Q: The target is a surface antigen BspA-like protein from Brachyspira, perhaps one domain of it. The binder is a nanobody, and numbering runs sequentially along each chain as shown.
Target: MEGISALTTVLLPPIQQITAGFFKDCTSLVNVKIPSSIIKINDNSFENCTSLKNIEYLGTSPNALTASPFTSVSPTDLYLPNAASNPNDNRWDNFLGVSWTSIHYGNSITY
Starting nanobody: QVQLQESGGGLVQAGGSLRLSCAASGNTSSTAFLGWYRQAPGKEREFVAAIGVSGNTLYADSVKGRFTISRDNAKNTVYLQMNSLKPEDTAVYYCASFSRQYWGQGTQVTVSS

Modelled complex:
């Protein structure tokens, strides 16, 4: 069965950066998956994405992407399928400039 | 469903230009973001460029300044203008939805030195 016809979930392309405003006004967008290759997401890339909730990051280190792209939106859940909890490293706690409500180590977004 | 049909590939000398087209039909929400990927022999498919219905664009670093993506929303068609072509641009070029759930059949671009 072929996939979803509405843009509620996006896997960002495996490039180095996402331009400013690329997803501006994507008000139905709930889930964003970020591949490990991305090293920059410009401010306001997700401007007015009022339904944005879940961010999945495929990288293994919080240092690999030091962006704060969510200045106008408030996602709550971080999914880290390729990372584990580490009590000696709290840098996931504010990854992408967000104070996450929940961090889901070792897990992918479920729909 | 969505169908994507590429055209415009061919053989061109290095330094030359080609323009690819991708005509999309079907659910318009599934075609709000469309893009181009390419696959050279023996290599993995790689991202080239993408464009949203509002005209916002993304480019791979390897093509920035040489390739331009555009779209005609009335025709639901996306174009890739490829200038200053190099032999390393030789590949099959695929149109795809941004989710990568829908793919065209591909069009061959061959750049001779």
């Amino acid at each position: 069965m072929e996939g979803i016809s509405a843009l509620t979930t996006v896997l960002l392309p495996p490039i180095q950066q996402i331009t400013a405003g690329f997803f501006k006004d994507c008000t139905s967008l709930v889930n964003v998956k970020i591949p490990s290759s991305i090293i920059k997401i410009n401010d306001n890339s997700f401007e007015n994405c009022t339904s944005l909730k879940n961010i999945e990051y495929l990288g293994t280190s919080p240092n690999a992407l030091t962006a704060s792209p969510f200045t106008s939106v408030s996602p709550t859940d971080l999914y880290l399928p390729n990372a584990a909890s580490n009590p000696n490293d709290n840098r996931w706690d504010n990854f992408l400039g967000v104070s996450w409500t929940s961090i889901h180590y070792g897990n992918s977004i479920t729909y | 469903q969505v169908q994507l049909q590429e055209s415009g590939g061919g053989l061109v000398q290095a330094g030359g230009s080609l323009r690819l087209s991708c005509a999309a039909s079907g659910n318009t929400s599934s075609t709000a973001f469309l893009g181009w990927y390419r696959q050279a022999p023996g290599k993995e498919r790689e991202f080239v460029a993408a464009i949203g219905v509002s005209g916002n664009t993304l480019y791979a670093d390897s093509v920035k300044g040489r390739f331009t993506i555009s779209r005609d929303n009335a025709k639901n068609t996306v174009y890739l203008q490829m200038n200053s072509l190099k032999p390393e641009d030789t590949a099959v070029y695929y149109c795809a939805s941004f989710s990568r759930q829908y793919w065209g059949q591909g069009t061959q671009v061959t750049v001779s030195s």
Where does the nanobody sit?

A: On the target's N-terminal stretch: a short helix with Ile4 and Ala6, a strand of Thr9, Val10 and Leu11, and loops holding Leu7, Pro13, Ile15, Phe22, Phe23 and Cys26. Most of that surface is non-polar. The starting binder meets it with Phe33 in CDR1, Asn56 and Leu58 in CDR2, Phe98 in CDR3 and Phe47 in the framework. Nothing here was measured at the bench: the structures and the effects on binding are all computed predictions.

Q: The first mutant puts tyrosine in place of Leu58. This CDR2 leucine lies against the target's Pro13, Ile15, Ile18, Thr19 and Phe22. How does it fare?

A: Predicted binding is reduced, so the parent sequence keeps Leu58. The model gives no reliable placement for Tyr58, so its contacts cannot explain the result. One possible reason is that a bulkier side chain with a polar hydroxyl suits this non-polar patch less well than leucine.

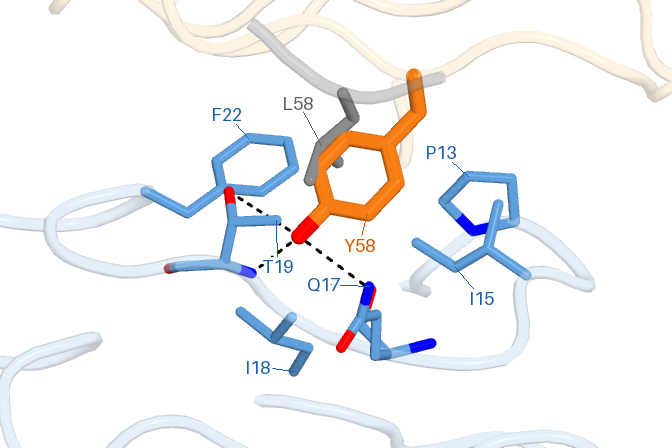
Tyrosine (orange) in place of Leu58 (gray), with target residues Pro13, Ile15, Ile18 and Phe22 among those in blue. These views use one predicted model apiece and draw its polar contacts as dashes; the description keeps to bonds found in a majority of the models.

Q: Next, a double mutant in CDR1: lysine in place of Thr28 and glutamate in place of Ser29. Thr28 has no lasting contact with the target, and Ser29 only grazes Ser5 and Ala6.

A: This mutant scores above the parent sequence, and both swaps are carried forward. Glu29 now lies against the target's Thr8, and its side chain hydrogen-bonds to Thr8 and to the backbone of Thr9. Lys28 does little more than brush Ala6. The carboxylate probably helps by giving this polar spot a hydrogen-bonding partner, but the swaps came together and the whole pose shifts, so neither can be credited alone.

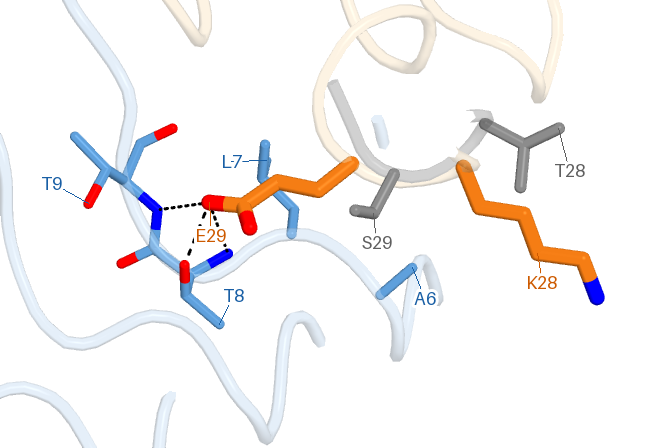
Glutamate in place of Ser29 and lysine in place of Thr28, with the old binder laid onto the new pose near target residues Ala6, Leu7, Thr8 and Thr9.

Q: Now tyrosine in place of Phe33, also in CDR1. In the new pose Phe33 lies against the target's Met1, Val10, Pro13 and Phe22.

A: Predicted binding is about unchanged, and the parent sequence keeps Phe33. Tyr33 rests on Leu7, Phe22 and Cys26 and gains a side-chain hydrogen bond to the backbone of Phe22. The pose moves again, though, and Glu29 loses its contacts with Thr8. These gains and losses may roughly cancel.

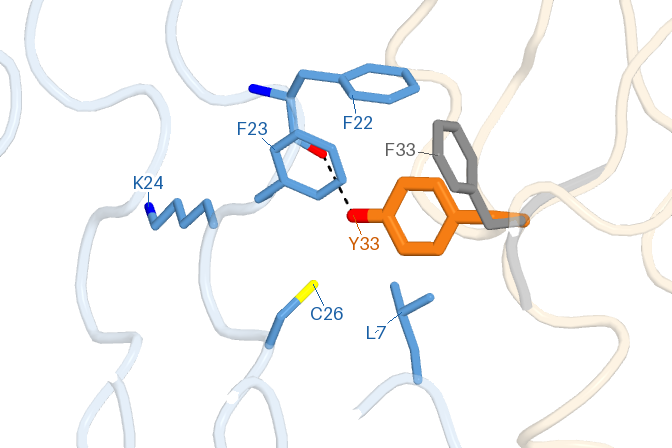
Tyrosine in place of Phe33, with the old binder laid onto the new pose near target residues Leu7, Phe22, Phe23 and Cys26.

Q: Back to CDR2, with aspartate in place of Leu58. In the current parent sequence, Leu58 covers Pro13, Ile15 and Phe22 on the target.

A: It is predicted to bind far more weakly, so Leu58 stays. As with tyrosine here, the model finds no trustworthy placement for the new residue, and the contacts say little. The likely problem is a negative charge set among non-polar neighbors.

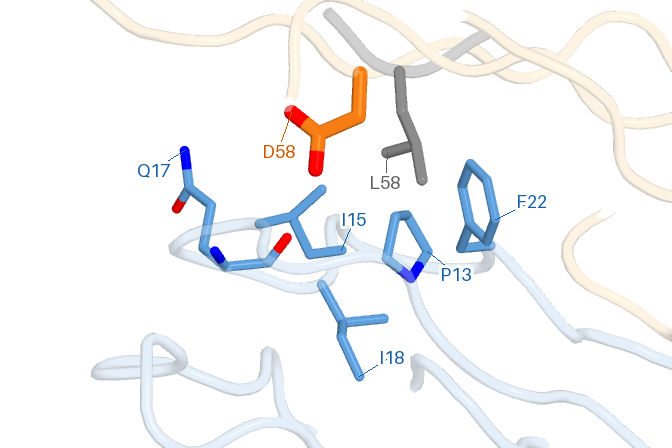
Aspartate in place of Leu58, beside target residues Pro13, Ile15, Ile18 and Phe22.

Q: The next mutant has leucine in place of Ala32 in CDR1. The alanine makes only glancing contact with the target's Met1, Ile4 and Leu7.

A: Predicted binding is improved, and Leu32 joins the parent sequence. The longer side chain settles against Ala6 and Leu7. It probably helps by covering non-polar surface that alanine is too small to reach.

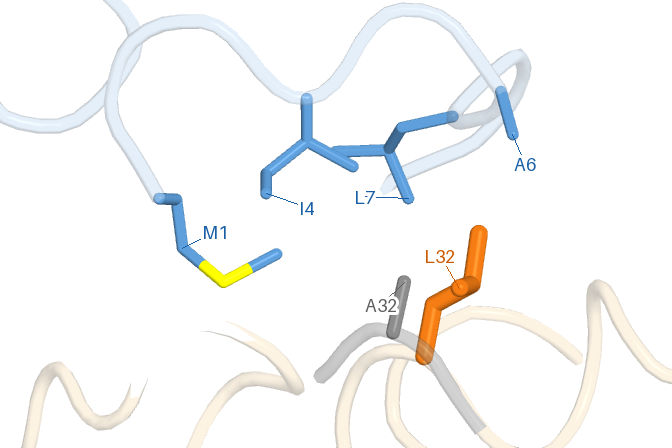
Leucine in place of Ala32, near target residues Met1, Ile4, Ala6 and Leu7.

Q: Phenylalanine in place of Gly52, in CDR2? Glycine has no side chain to offer, and it makes no lasting contact with the target.

A: This one scores far above the parent sequence and is carried forward. Phe52 lies against five target residues: Ile4, Leu7, Phe22, Phe23 and Cys26. A large aromatic ring now fills what was an empty position beside a non-polar cluster, which is the likely source of the gain. Glu29 also picks up contact with Leu7, while Gln101 loses its contact with Leu11.

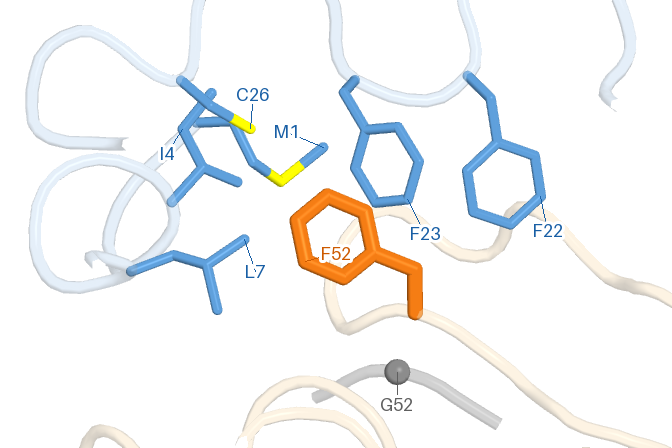
Phenylalanine in place of Gly52, among target residues Ile4, Leu7, Phe22, Phe23 and Cys26.

Q: What about lysine in place of Leu32? That leucine now touches the target's Gly3, Ala6 and Leu7.

A: Predicted binding is strongly reduced, and Leu32 stays. Lys32 keeps its contact with Leu7 and its side chain hydrogen-bonds to the backbone of Gly3, but the contact with Ala6 is gone. The new bond does not make up for the change, perhaps because a positive charge is costly to bury against non-polar residues.

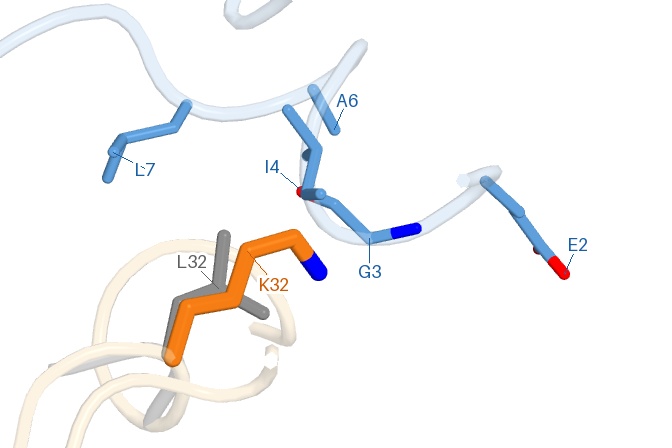
Lysine in place of Leu32, near target residues Gly3, Ile4, Ala6 and Leu7.

Q: Phe33 again, this time with valine in its place. The phenylalanine now reaches Val10, Pro13, Phe22 and Phe23 of the target.

A: The mutant scores far below the parent sequence, which is left as it was. Val33 just grazes Leu7, and all four of the old contacts disappear. Nearby, Glu29 loses its contact with Leu7 and its bond to the backbone of Thr9. Valine is non-polar too, so the shortfall is probably one of size.

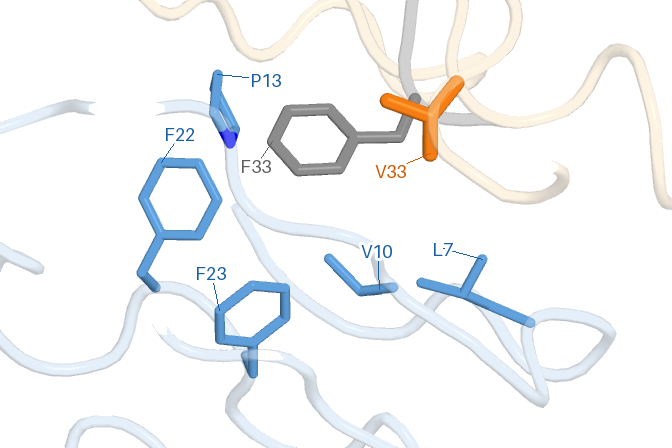
Valine in place of Phe33, near target residues Leu7, Val10, Pro13, Phe22 and Phe23.

Q: Then a double mutant: isoleucine in place of Glu29 and leucine in place of Phe52. Glu29 hydrogen-bonds to Thr8 and to the backbones of Thr8 and Thr9, while Phe52 covers the Ile4, Leu7, Phe22, Phe23 and Cys26 cluster.

A: It is predicted to bind far more weakly, and neither swap is kept. Ile29 has no lasting contact with the target, and as a non-polar side chain it cannot replace glutamate's hydrogen bonds. Leu52 holds on to only Phe22 and Phe23. Both changes remove contacts, and the pair does not show which matters more.

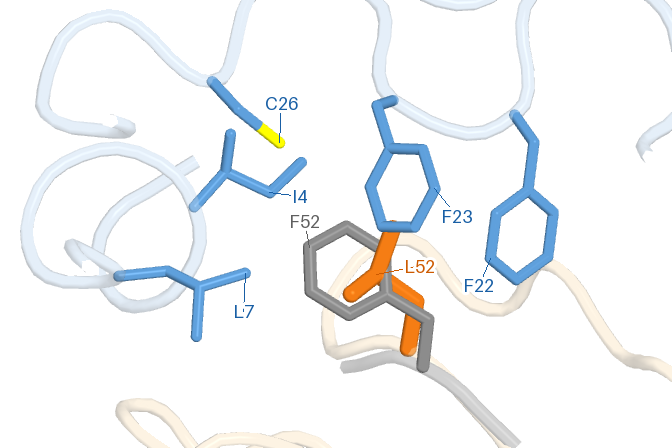
Leucine in place of Phe52, near target residues Ile4, Leu7, Phe22, Phe23 and Cys26.

Q: Leucine in place of Phe33? It is larger than valine but has no ring.

A: Predicted binding falls a long way, and Phe33 is retained. Leu33 keeps its contact with the target's Phe22 but loses Val10, Pro13 and Phe23. As with valine, the smaller side chain probably leaves too much of this surface uncovered.

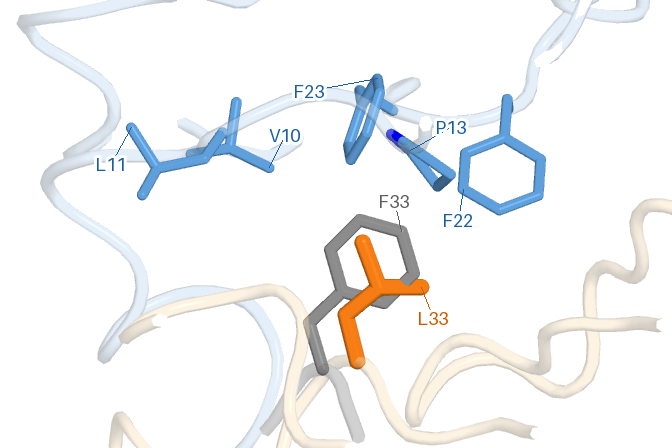
Leucine in place of Phe33, near target residues Val10, Leu11, Pro13, Phe22 and Phe23.

Q: Consider asparagine in place of Thr57, in CDR2. The threonine barely meets the target's Phe22.

A: Predicted binding is essentially unchanged, and the parent sequence keeps Thr57. Asn57 has the same marginal contact with Phe22. One small polar residue replaces another at the edge of the interface, so a flat result is unsurprising.

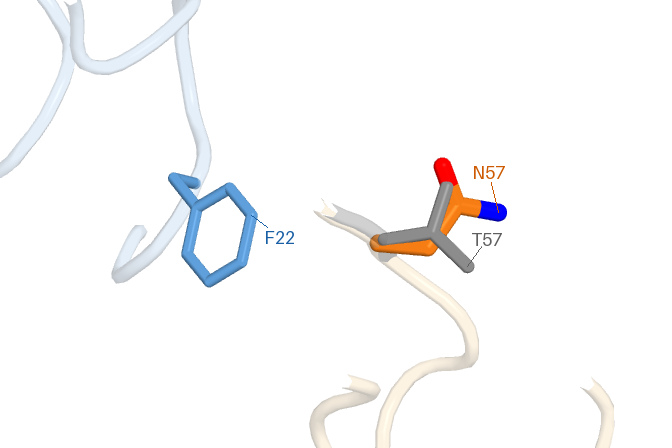
Asparagine in place of Thr57, near target residue Phe22.

Q: In CDR3, aspartate in place of Phe98. The phenylalanine lies against the target's Pro13, and its backbone hydrogen-bonds with the backbone of Leu11.

A: This mutant scores far below the parent sequence, and Phe98 stays. Asp98 loses both contacts and only skims Leu7. Glu29 also gives up its contact with Leu7 and its bonds to Thr8. Arg100 gains contact with Leu11 and a bond to the backbone of Leu12, which is not enough to compensate. A small, charged side chain is probably a poor stand-in for a ring on non-polar surface.

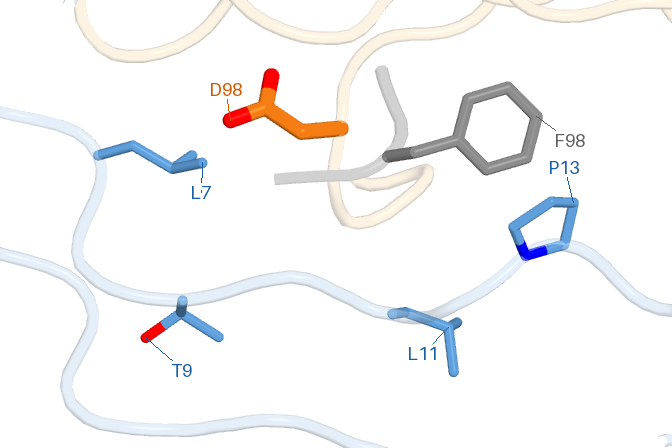
Aspartate in place of Phe98, near target residues Leu7, Thr9, Leu11 and Pro13.

Q: Another CDR2 pair: tyrosine in place of Asn56 and glutamate in place of Tyr59. Asn56 lies on the target's Phe22 and its side chain hydrogen-bonds to that residue's backbone. Tyr59 scarcely reaches Ile15.

A: Predicted binding is greatly reduced, and both swaps are dropped. Tyr56 leaves Phe22 for Met1, and the hydrogen bond is lost. Glu59 has no lasting contact. Phe52 also loses Phe22 and Phe23. Losing the asparagine's bond is a plausible cause, but this pair alone cannot rule out harm from the new charge at 59.

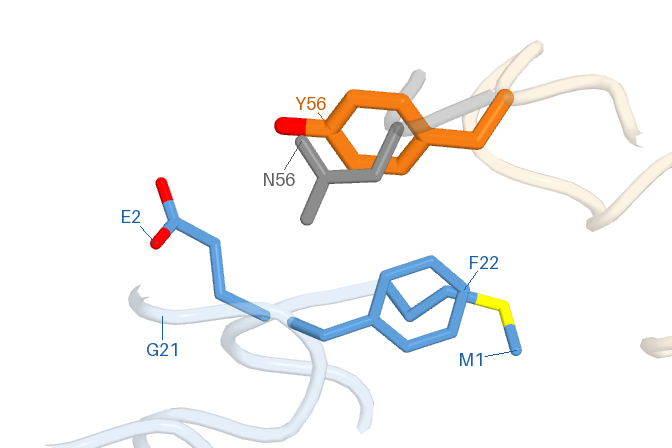
Tyrosine in place of Asn56, near target residues Met1, Glu2, Gly21 and Phe22.

Q: Next, tyrosine in place of Thr57 together with valine in place of Ser99. Thr57 brushes Phe22, and Ser99, in CDR3, is only loosely near the target's Leu7, Thr9 and Leu11.

A: The pair is predicted to bind more tightly than the parent sequence, and both swaps are carried forward. Val99 now rests firmly on Leu7, a sensible match of non-polar with non-polar. Tyr57 still only brushes Phe22. The contacts point toward Val99, but the two were not tested apart.

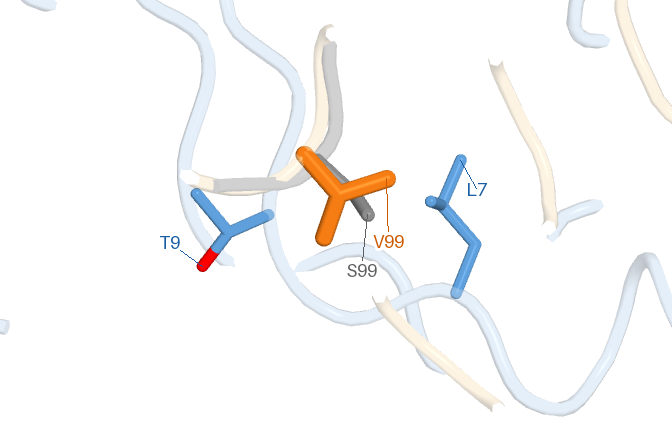
Valine in place of Ser99, near target residues Leu7 and Thr9.

Q: Now proline in place of Ser54 with phenylalanine in place of Tyr57, both in CDR2. Ser54 lightly touches the target's Ile4 and Phe22.

A: Predicted binding is reduced, and the parent sequence keeps Ser54 and Tyr57. Pro54 touches only Ile4, and lightly. Phe57 meets Phe22 as faintly as tyrosine did. Neighboring Val53 loses its contact with Ile4. Proline's rigidity may disturb the loop, but these small changes do not settle which swap is at fault.

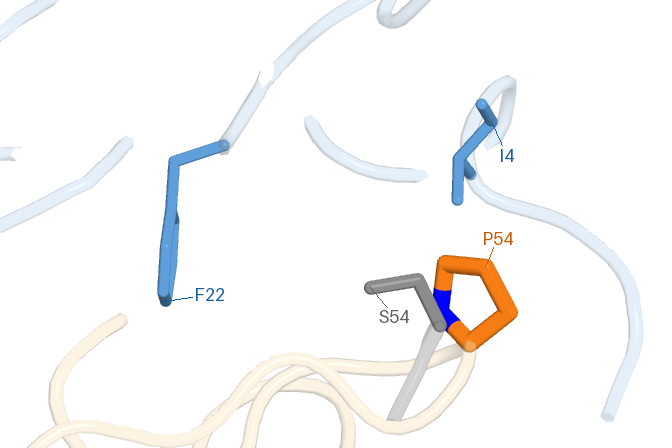
Proline in place of Ser54, near target residues Ile4 and Phe22.

Q: Histidine in place of Phe33? It keeps an aromatic ring, but a smaller and more polar one.

A: The mutant scores far below the parent sequence, so Phe33 remains. His33 still touches the target's Val10 but loses Pro13, Phe22 and Phe23. Phe52 picks up Val10 and Pro13, while Glu29 loses its contacts with Thr8. Being aromatic is evidently not enough here; the ring's polarity and smaller size are the likely drawbacks.

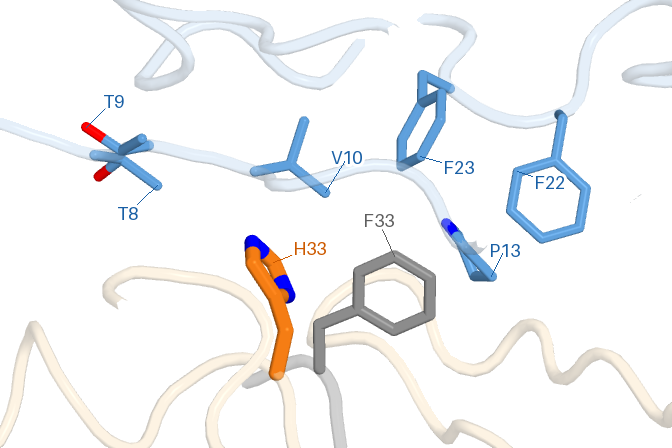
Histidine in place of Phe33, near target residues Thr8, Val10, Pro13, Phe22 and Phe23.

Q: And asparagine in place of Tyr59, which only grazes the target's Ile15?

A: Predicted binding is about unchanged, and the parent sequence keeps Tyr59. Asn59 has no lasting contact with the target, and so little was there before that the result fits.

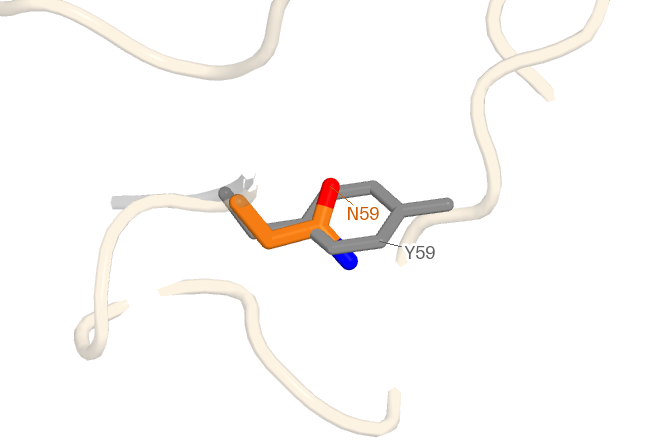
Asparagine in place of Tyr59, with no target residue close enough to be drawn.

Q: Which design comes out best overall?

A: The parent sequence as it now stands, with Lys28, Glu29, Leu32, Phe52, Tyr57 and Val99. It scores far above the starting nanobody, though whether it really binds is unknown.
Best design: QVQLQESGGGLVQAGGSLRLSCAASGNKESTLFLGWYRQAPGKEREFVAAIFVSGNYLYADSVKGRFTISRDNAKNTVYLQMNSLKPEDTAVYYCASFVRQYWGQGTQVTVSS

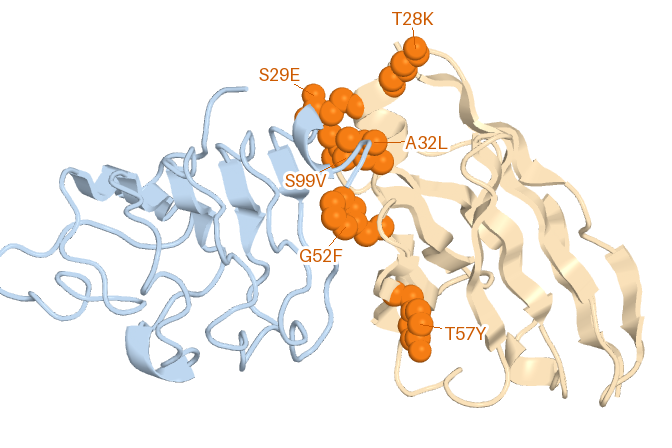
The whole complex, target in pale blue and binder in pale orange, with the side chains that differ from the start as orange spheres.

Q: So what does this target want from a binder?

A: The predictions favor broad non-polar cover with a few well-placed polar contacts. Position 52 wants a large aromatic: phenylalanine over glycine brings a large gain by itself. Position 33 also wants a large, mostly non-polar ring. Tyrosine matched phenylalanine there in an earlier parent sequence, while valine, leucine and histidine all fall far short in later ones.

Leucine suits positions 32 and 58, and charge should be avoided at both. Position 98 favors phenylalanine over aspartate. Valine at 99 looks useful, though it arrived with Tyr57.

Among polar contacts, Glu29 serves Thr8 and Thr9, and Asn56 serves the backbone of Phe22. Both look worth keeping, but each was only tested alongside another swap. Positions 57 and 59 sit at the margin, where asparagine changes little, so effort is better spent on the residues facing Ile4, Leu7, Val10, Pro13, Phe22 and Phe23.